The starting design was a 93-residue minibinder that laid its first, third and fourth helices against the delta subunit of a bacterial 2-oxoglutarate oxidoreductase. All structures and binding effects described here were computed, not measured.

Target sequence: MAFGKIKEITGVVTINKSWCKGCGFCVNYCPTDALAMSSEYNAKGYHPPFVKSPDDCRNCDFCQTICPEFAIYVTRKAEQEENENA

Starting design: PSLYDAMRPFRRIHRLVRRFLLNPSGSERVTLRFFDYDNGRFITATISALANDPDLRDLLRRHVIRAHKRVLRSYGGRFPRLYAMFDAYERQQ

Co-folded model of the target and the binder:
């Protein structure tokens, strides 16, 4: 098993719930099925997505690229940790 | 081409917005140029202006939706589900 020999690139998904209009594009097209639509409402009455399986994110950035509202983005786990420490 | 490859023209604009959201002070001078389909002109705006002005964000959103439809149509109907989703979303706006 080469898993521990090659560092797996895991993405960290961030969702700006207030910008989201609940289109579901990111959930429908996530290749690892890491996202789901939530039952909560944001301030505008839309259901944003949430990360149901964070370890399944592979940092492909497709959810980010397809989002017309710029409400979801992905960073590498190491990059995210650097930004949080800054 | 894969759907992932078809969406390549949009990666840069989303990565620039992400860079700003991660580090607003370090990205204040970063600009985007995009077409305003309603007025038939290009708009140049800083990322910070886009983040702080909902009217500018709405123009960018409409640009992104229409640009996705144009790119998907250029593939001769190979991505009919995603095209229809953007088309329906545009009509809801």
């Amino acid at each position: 098993m080469a898993f521990g020999k090659i560092k797996e690139i895991t993405g960290v998904v961030t969702i700006n719930k207030s910008w989201c209009k609940g289109c579901g594009f990111c959930v429908n097209y996530c290749p690892t099925d890491a996202l789901a639509m939530s039952s909560e409402y944001n301030a505008k009455g839309y259901h944003p997505p949430f990360v149901k399986s964070p370890d399944d994110c592979r940092n492909c950035d497709f959810c980010q690229t397809i989002c017309p509202e710029f409400a979801i983005y992905v960073t590498r786990k190491a990059e995210q940790e650097e930004n949080e420490n800054a | 081409p894969s759907l992932y490859d078809a969406m390549r023209p949009f990666r840069r604009i989303h990565r620039l917005v992400r860079r700003f959201l991660l580090n607003p002070s370090g990205s204040e001078r970063v600009t985007l140029r995009f077409f305003d389909y309603d007025n038939g002109r290009f708009i140049t705006a800083t990322i910070s202006a886009l983040a702080n002005d909902p009217d500018l964000r709405d123009l960018l959103r409409r640009h992104v939706i229409r640009a996705h439809k144009r790119v998907l149509r250029s593939y001769g109907g190979r991505f009919p589900r995603l095209y229809a989703m953007f088309d329906a979303y545009e009509r809801q706006q």

The binder's first helix ran from the target's Phe62 past Asp61, Thr65 and Phe70 to the strand bearing Tyr73. Its third helix covered the target loop from Pro68 to Phe70, and its fourth rested on the target's Phe25 and Tyr29. Each step tested a substitution in the incumbent, the best design up to that point.

## Step 1: Ala6Val

Binder Ala6, in the first helix, had no lasting contact with the target. Carrying Ala6Val, the design was predicted to bind more strongly, and it became the incumbent. Valine made no stable contact either, although binder Arg61 now lay against target Pro68. The contacts did not clearly explain the gain.

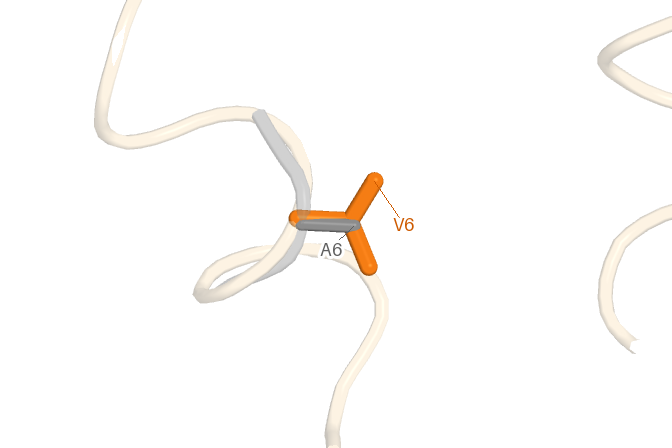
Ala6Val, with the old side chain gray and the new one orange; target residues, blue in close-ups, are too distant to appear here. Here and below, any dashes link polar atoms that lie close in one sampled model; the discussion ignores those that don't recur across predictions.

## Step 2: Arg61Tyr

Binder Arg61, in the third helix, formed a salt bridge with target Glu69, touched Pro68 and sat near the like-charged Lys21. Arg61Tyr was predicted to reduce affinity sharply relative to the incumbent. Tyrosine kept the packing but offered Glu69 no polar bond, and binder Met7 and Val64 lost contacts. The ring was probably a poor substitute for a flexible hydrogen-bond donor.

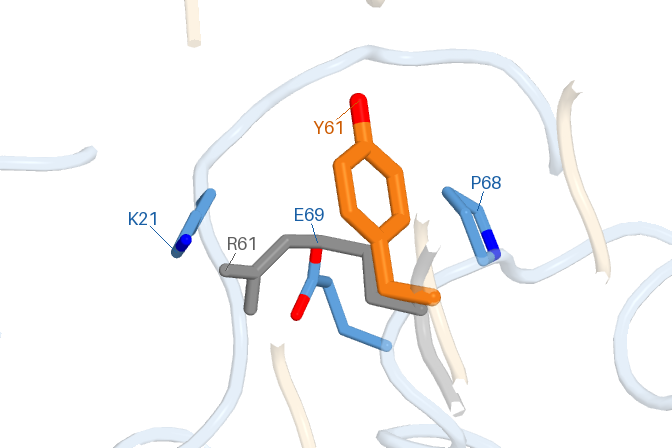
Arg61Tyr with target Lys21, Pro68 and Glu69.

## Step 3: Met7Phe

Binder Met7, in the first helix, rested on target Phe62 and Thr65. Following Met7Phe, computed binding was essentially unaltered, and methionine stayed. Phenylalanine met target Phe62 and Ile66, apparently trading one hydrophobic fit for a comparable one.

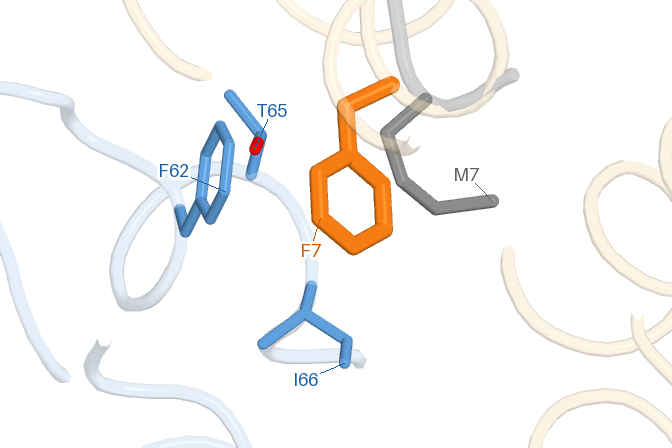
Met7Phe with target Phe62, Thr65 and Ile66.

## Step 4: Arg11Ala

Binder Arg11, a turn further along, paired with target Asp61 and leaned on Thr65. The Arg11Ala variant, modelled with the target, seemed a weaker binder than the incumbent. Alanine only grazed Thr65, and binder Arg15 also lost its salt bridge to Asp61. Leaving that carboxylate without both partners was the likely cost.

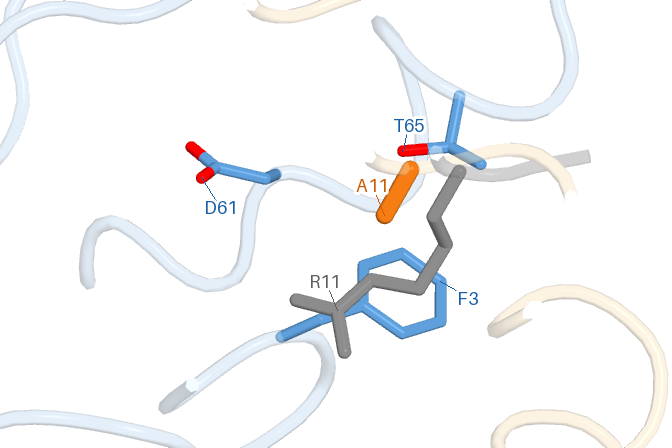
Arg11Ala with target Phe3, Asp61 and Thr65.

## Step 5: His14Thr

Binder His14, in the first helix, hydrogen-bonded to the backbone of target Gln64 and Cys67 while nestling against Gln64, Thr65 and Phe70. With His14Thr, the design was expected to bind far more weakly. Threonine kept the packing and bonded to Gln64, but the backbone bonds were gone. It was presumably too short to bridge the site as the imidazole ring had.

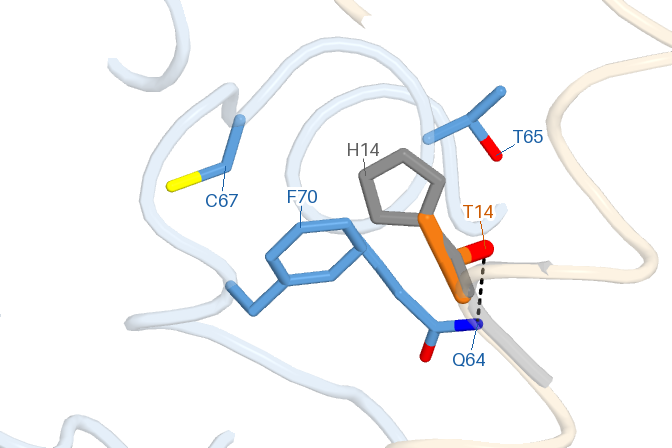
His14Thr with target Gln64, Thr65, Cys67 and Phe70.

## Step 6: Phe42Trp

Binder Phe42, in the second strand, made no persistent contact with the target. Phe42Trp was predicted to enhance affinity, and it joined Ala6Val in the incumbent. Tryptophan also stayed off the interface, while binder Arg61 and Val64 lost touch with target Pro68. These contacts did not account for the gain, which may have arisen within the binder's fold.

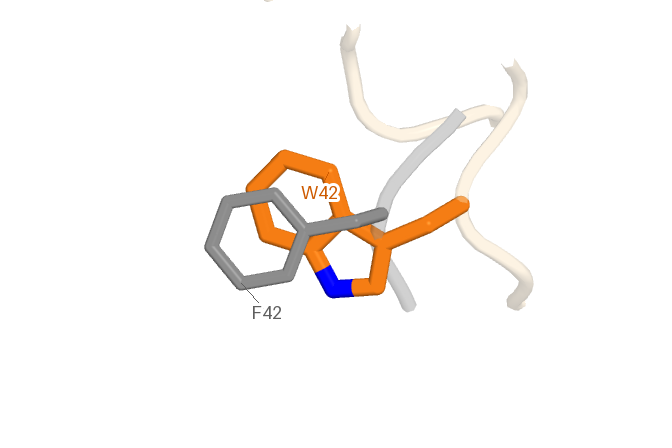
Phe42Trp, with no target residue near enough to draw.

## Step 7: Phe10Met

Binder Phe10, in the first helix, only brushed target Thr65. Following Phe10Met, modelled binding was reduced. Methionine touched Thr65 just as lightly, but binder Ala51 and Tyr89 lost packing against target Trp19 and Glu69, respectively. The phenyl ring may have helped hold the binder's helices in place.

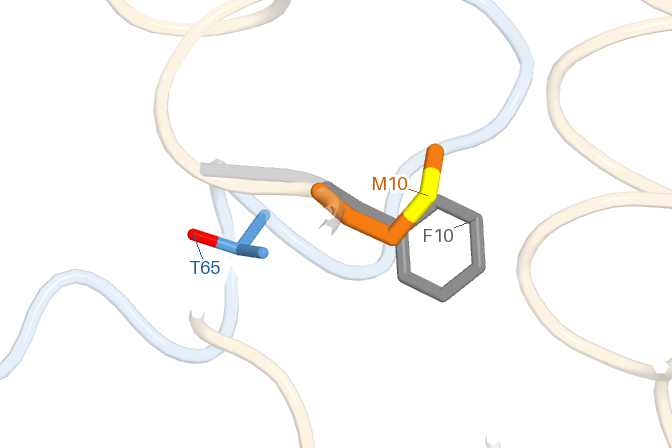
Phe10Met with target Thr65.

## Step 8: Ile13Phe

Binder Ile13, in the first helix, lay against target Phe70. In the modelled complex, the Ile13Phe variant seemed a much weaker binder. Phenylalanine still reached Phe70, but binder Ile65 and Tyr89 lost packing against target Pro68 and Glu69, respectively. Its bulk probably disturbed the fit around this loop.

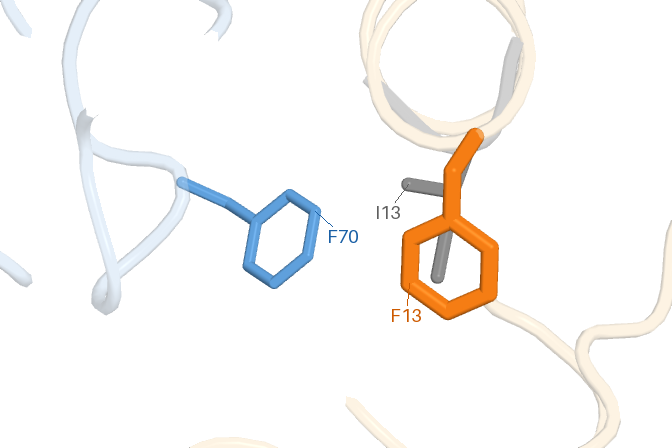
Ile13Phe with target Phe70.

## Step 9: Tyr89Phe

Binder Tyr89, in the fourth helix, sat against target Cys23, Phe25, Pro68 and Glu69, and hydrogen-bonded to Glu69. Carrying Tyr89Phe, the design was predicted to bind far more weakly than the incumbent. The ring kept its neighbours and added target Lys21, but the hydrogen bond vanished. The hydroxyl thus appeared important as a partner for the carboxylate.

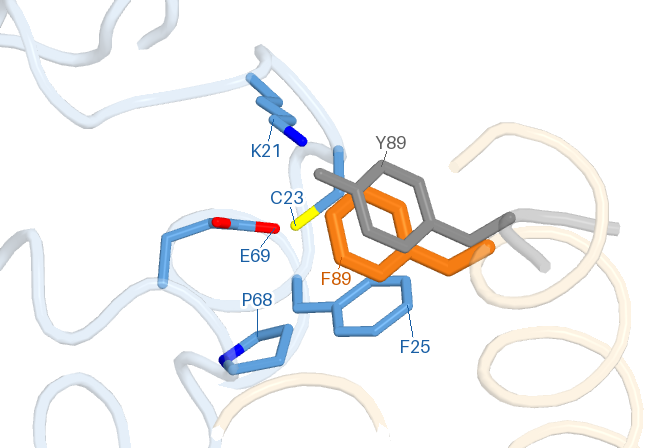
Tyr89Phe with target Lys21, Cys23, Phe25, Pro68 and Glu69.

## Step 10: Met85Ile

Binder Met85, in the fourth helix, lay across target Phe25 and Tyr29. Met85Ile was predicted to lower affinity greatly. Isoleucine touched both rings, but binder Gln93 lost its hydrogen bond to target Lys21. Branching close to the backbone may have shifted the end of the helix.

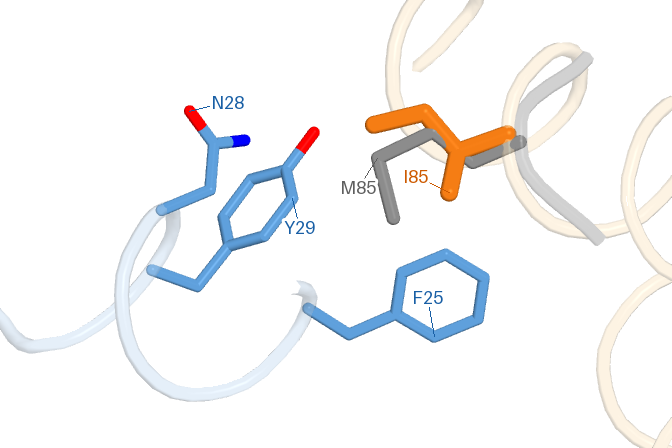
Met85Ile with target Phe25, Asn28 and Tyr29.

## Step 11: Met85Tyr

The same binder methionine, against target Phe25 and Tyr29, was next replaced by tyrosine. Following Met85Tyr, computed binding was reduced. Tyrosine retained Phe25 but lost Tyr29. Like isoleucine, it probably conformed to this aromatic surface less well than flexible methionine.

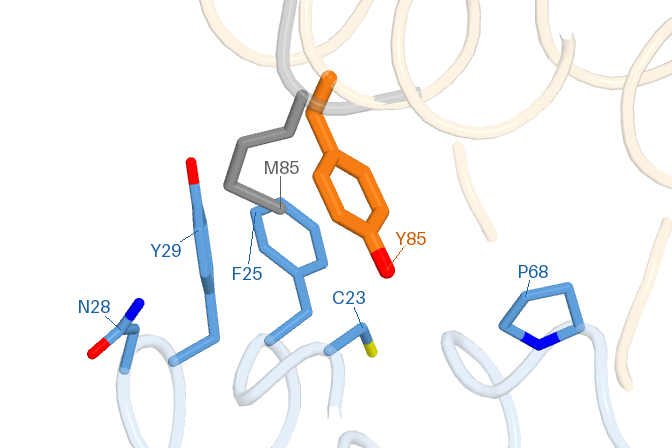
Met85Tyr with target Cys23, Phe25, Asn28, Tyr29 and Pro68.

## Step 12: Phe10Tyr

Binder Phe10 still made only glancing contact with target Thr65. The Phe10Tyr variant, as modelled, bound far more weakly than the incumbent. Tyrosine remained marginal, and binder His14 and Arg61 even gained contacts, so the interface offered no explanation. Together with Phe10Met, this suggested that the binder's own packing preferred a nonpolar ring here.

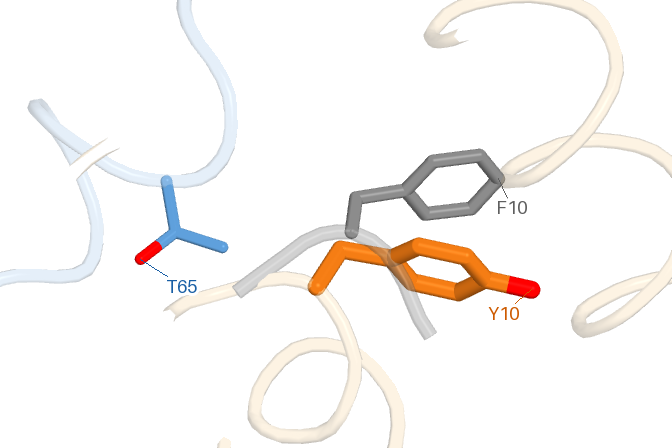
Phe10Tyr with target Thr65.

## Step 13: Arg61Gln

Binder Arg61 remained salt-bridged to target Glu69 and close to Lys21. With Arg61Gln, the design was expected to bind about as well as the incumbent, so arginine stayed. Glutamine hydrogen-bonded to target Glu69 and touched Pro68, while binder Asp58 formed a salt bridge with target Lys21. These polar bonds, absent with tyrosine, may have made up for the lost ion pair.

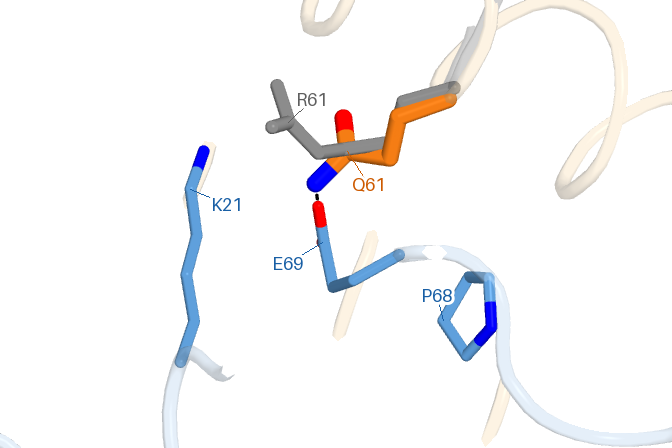
Arg61Gln with target Lys21, Pro68 and Glu69.

## Step 14: Arg18Asn

Binder Arg18, in the first helix, lay along target Tyr73 and hydrogen-bonded to the backbone of Val74. Arg18Asn was predicted to cause a large loss of affinity. Asparagine still touched Tyr73 but missed the backbone bond, and binder Leu22 parted from target Thr75. Anchoring this strand probably required arginine's reach.

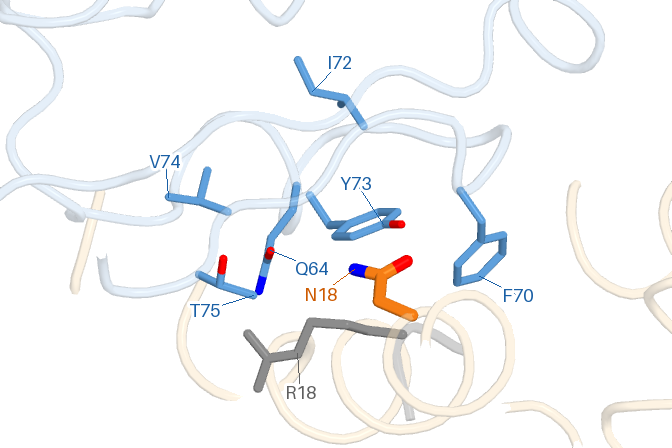
Arg18Asn with target Gln64, Phe70, Ile72, Tyr73, Val74 and Thr75.

## Step 15: His68Tyr

Binder His68, in the third helix, scarcely reached target Thr65. Following His68Tyr, computed binding was enhanced, and the variant became the incumbent. Tyrosine hydrogen-bonded to the backbone of target Thr65 and settled against Ile66 and Pro68. The longer side chain apparently closed a gap, outweighing the contact that binder Phe86 lost with target Ile66.

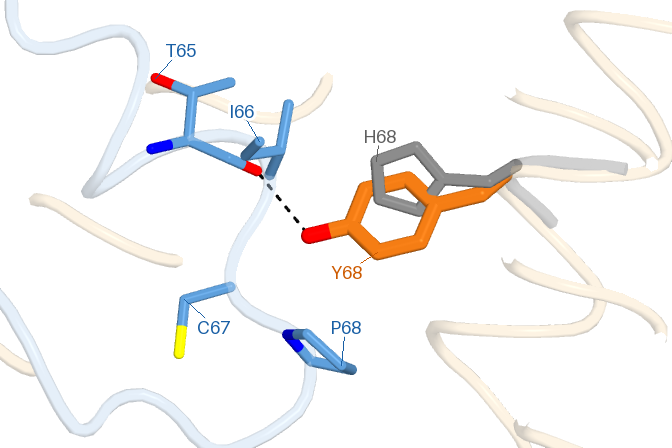
His68Tyr with target Thr65, Ile66, Cys67 and Pro68.

## Step 16: Arg81Lys

Binder Arg81, in the fourth helix, skimmed target Asn28 and Tyr29. The modelled Arg81Lys variant seemed no different as a binder and was not adopted. Lysine brushed only Tyr29, and exchanging like charges at the rim probably mattered little.

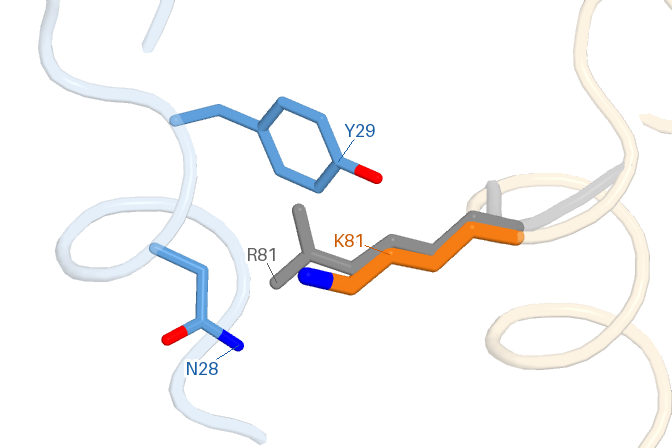
Arg81Lys with target Asn28 and Tyr29.

## The resulting design

The best design carried Ala6Val, Phe42Trp and His68Tyr. It was predicted to bind far better than the starting design, with a confidently modelled interface.

Final design: PSLYDVMRPFRRIHRLVRRFLLNPSGSERVTLRFFDYDNGRWITATISALANDPDLRDLLRRHVIRAYKRVLRSYGGRFPRLYAMFDAYERQQ

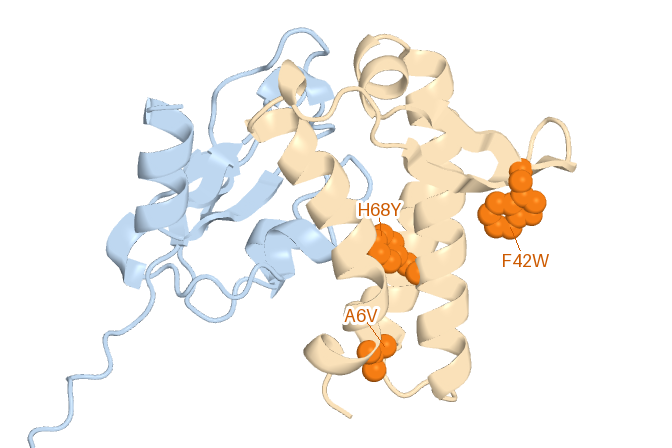
The whole final complex, with the target pale blue, the binder pale orange and the substituted side chains as orange spheres.

The predictions favored binder side chains able to hydrogen-bond to the target's backbone: histidine at 14, arginine at 18 and tyrosine at 68. They also favored partners for the target's carboxylates, with binder Arg11 and Arg15 facing Asp61, and the Tyr89 hydroxyl plus arginine or glutamine at 61 facing Glu69. Among hydrophobic binder positions, isoleucine at 13 suited target Phe70 and methionine at 85 suited target Phe25 and Tyr29, while position 7 accepted methionine or phenylalanine. Binder Val6, Phe10 and Trp42 were preferred despite little or no target contact.

The changes to avoid, by the same predictions, were shortening the polar anchors, removing a polar bond to Glu69, enlarging binder position 13, and placing isoleucine or tyrosine where methionine could mould to the target's rings.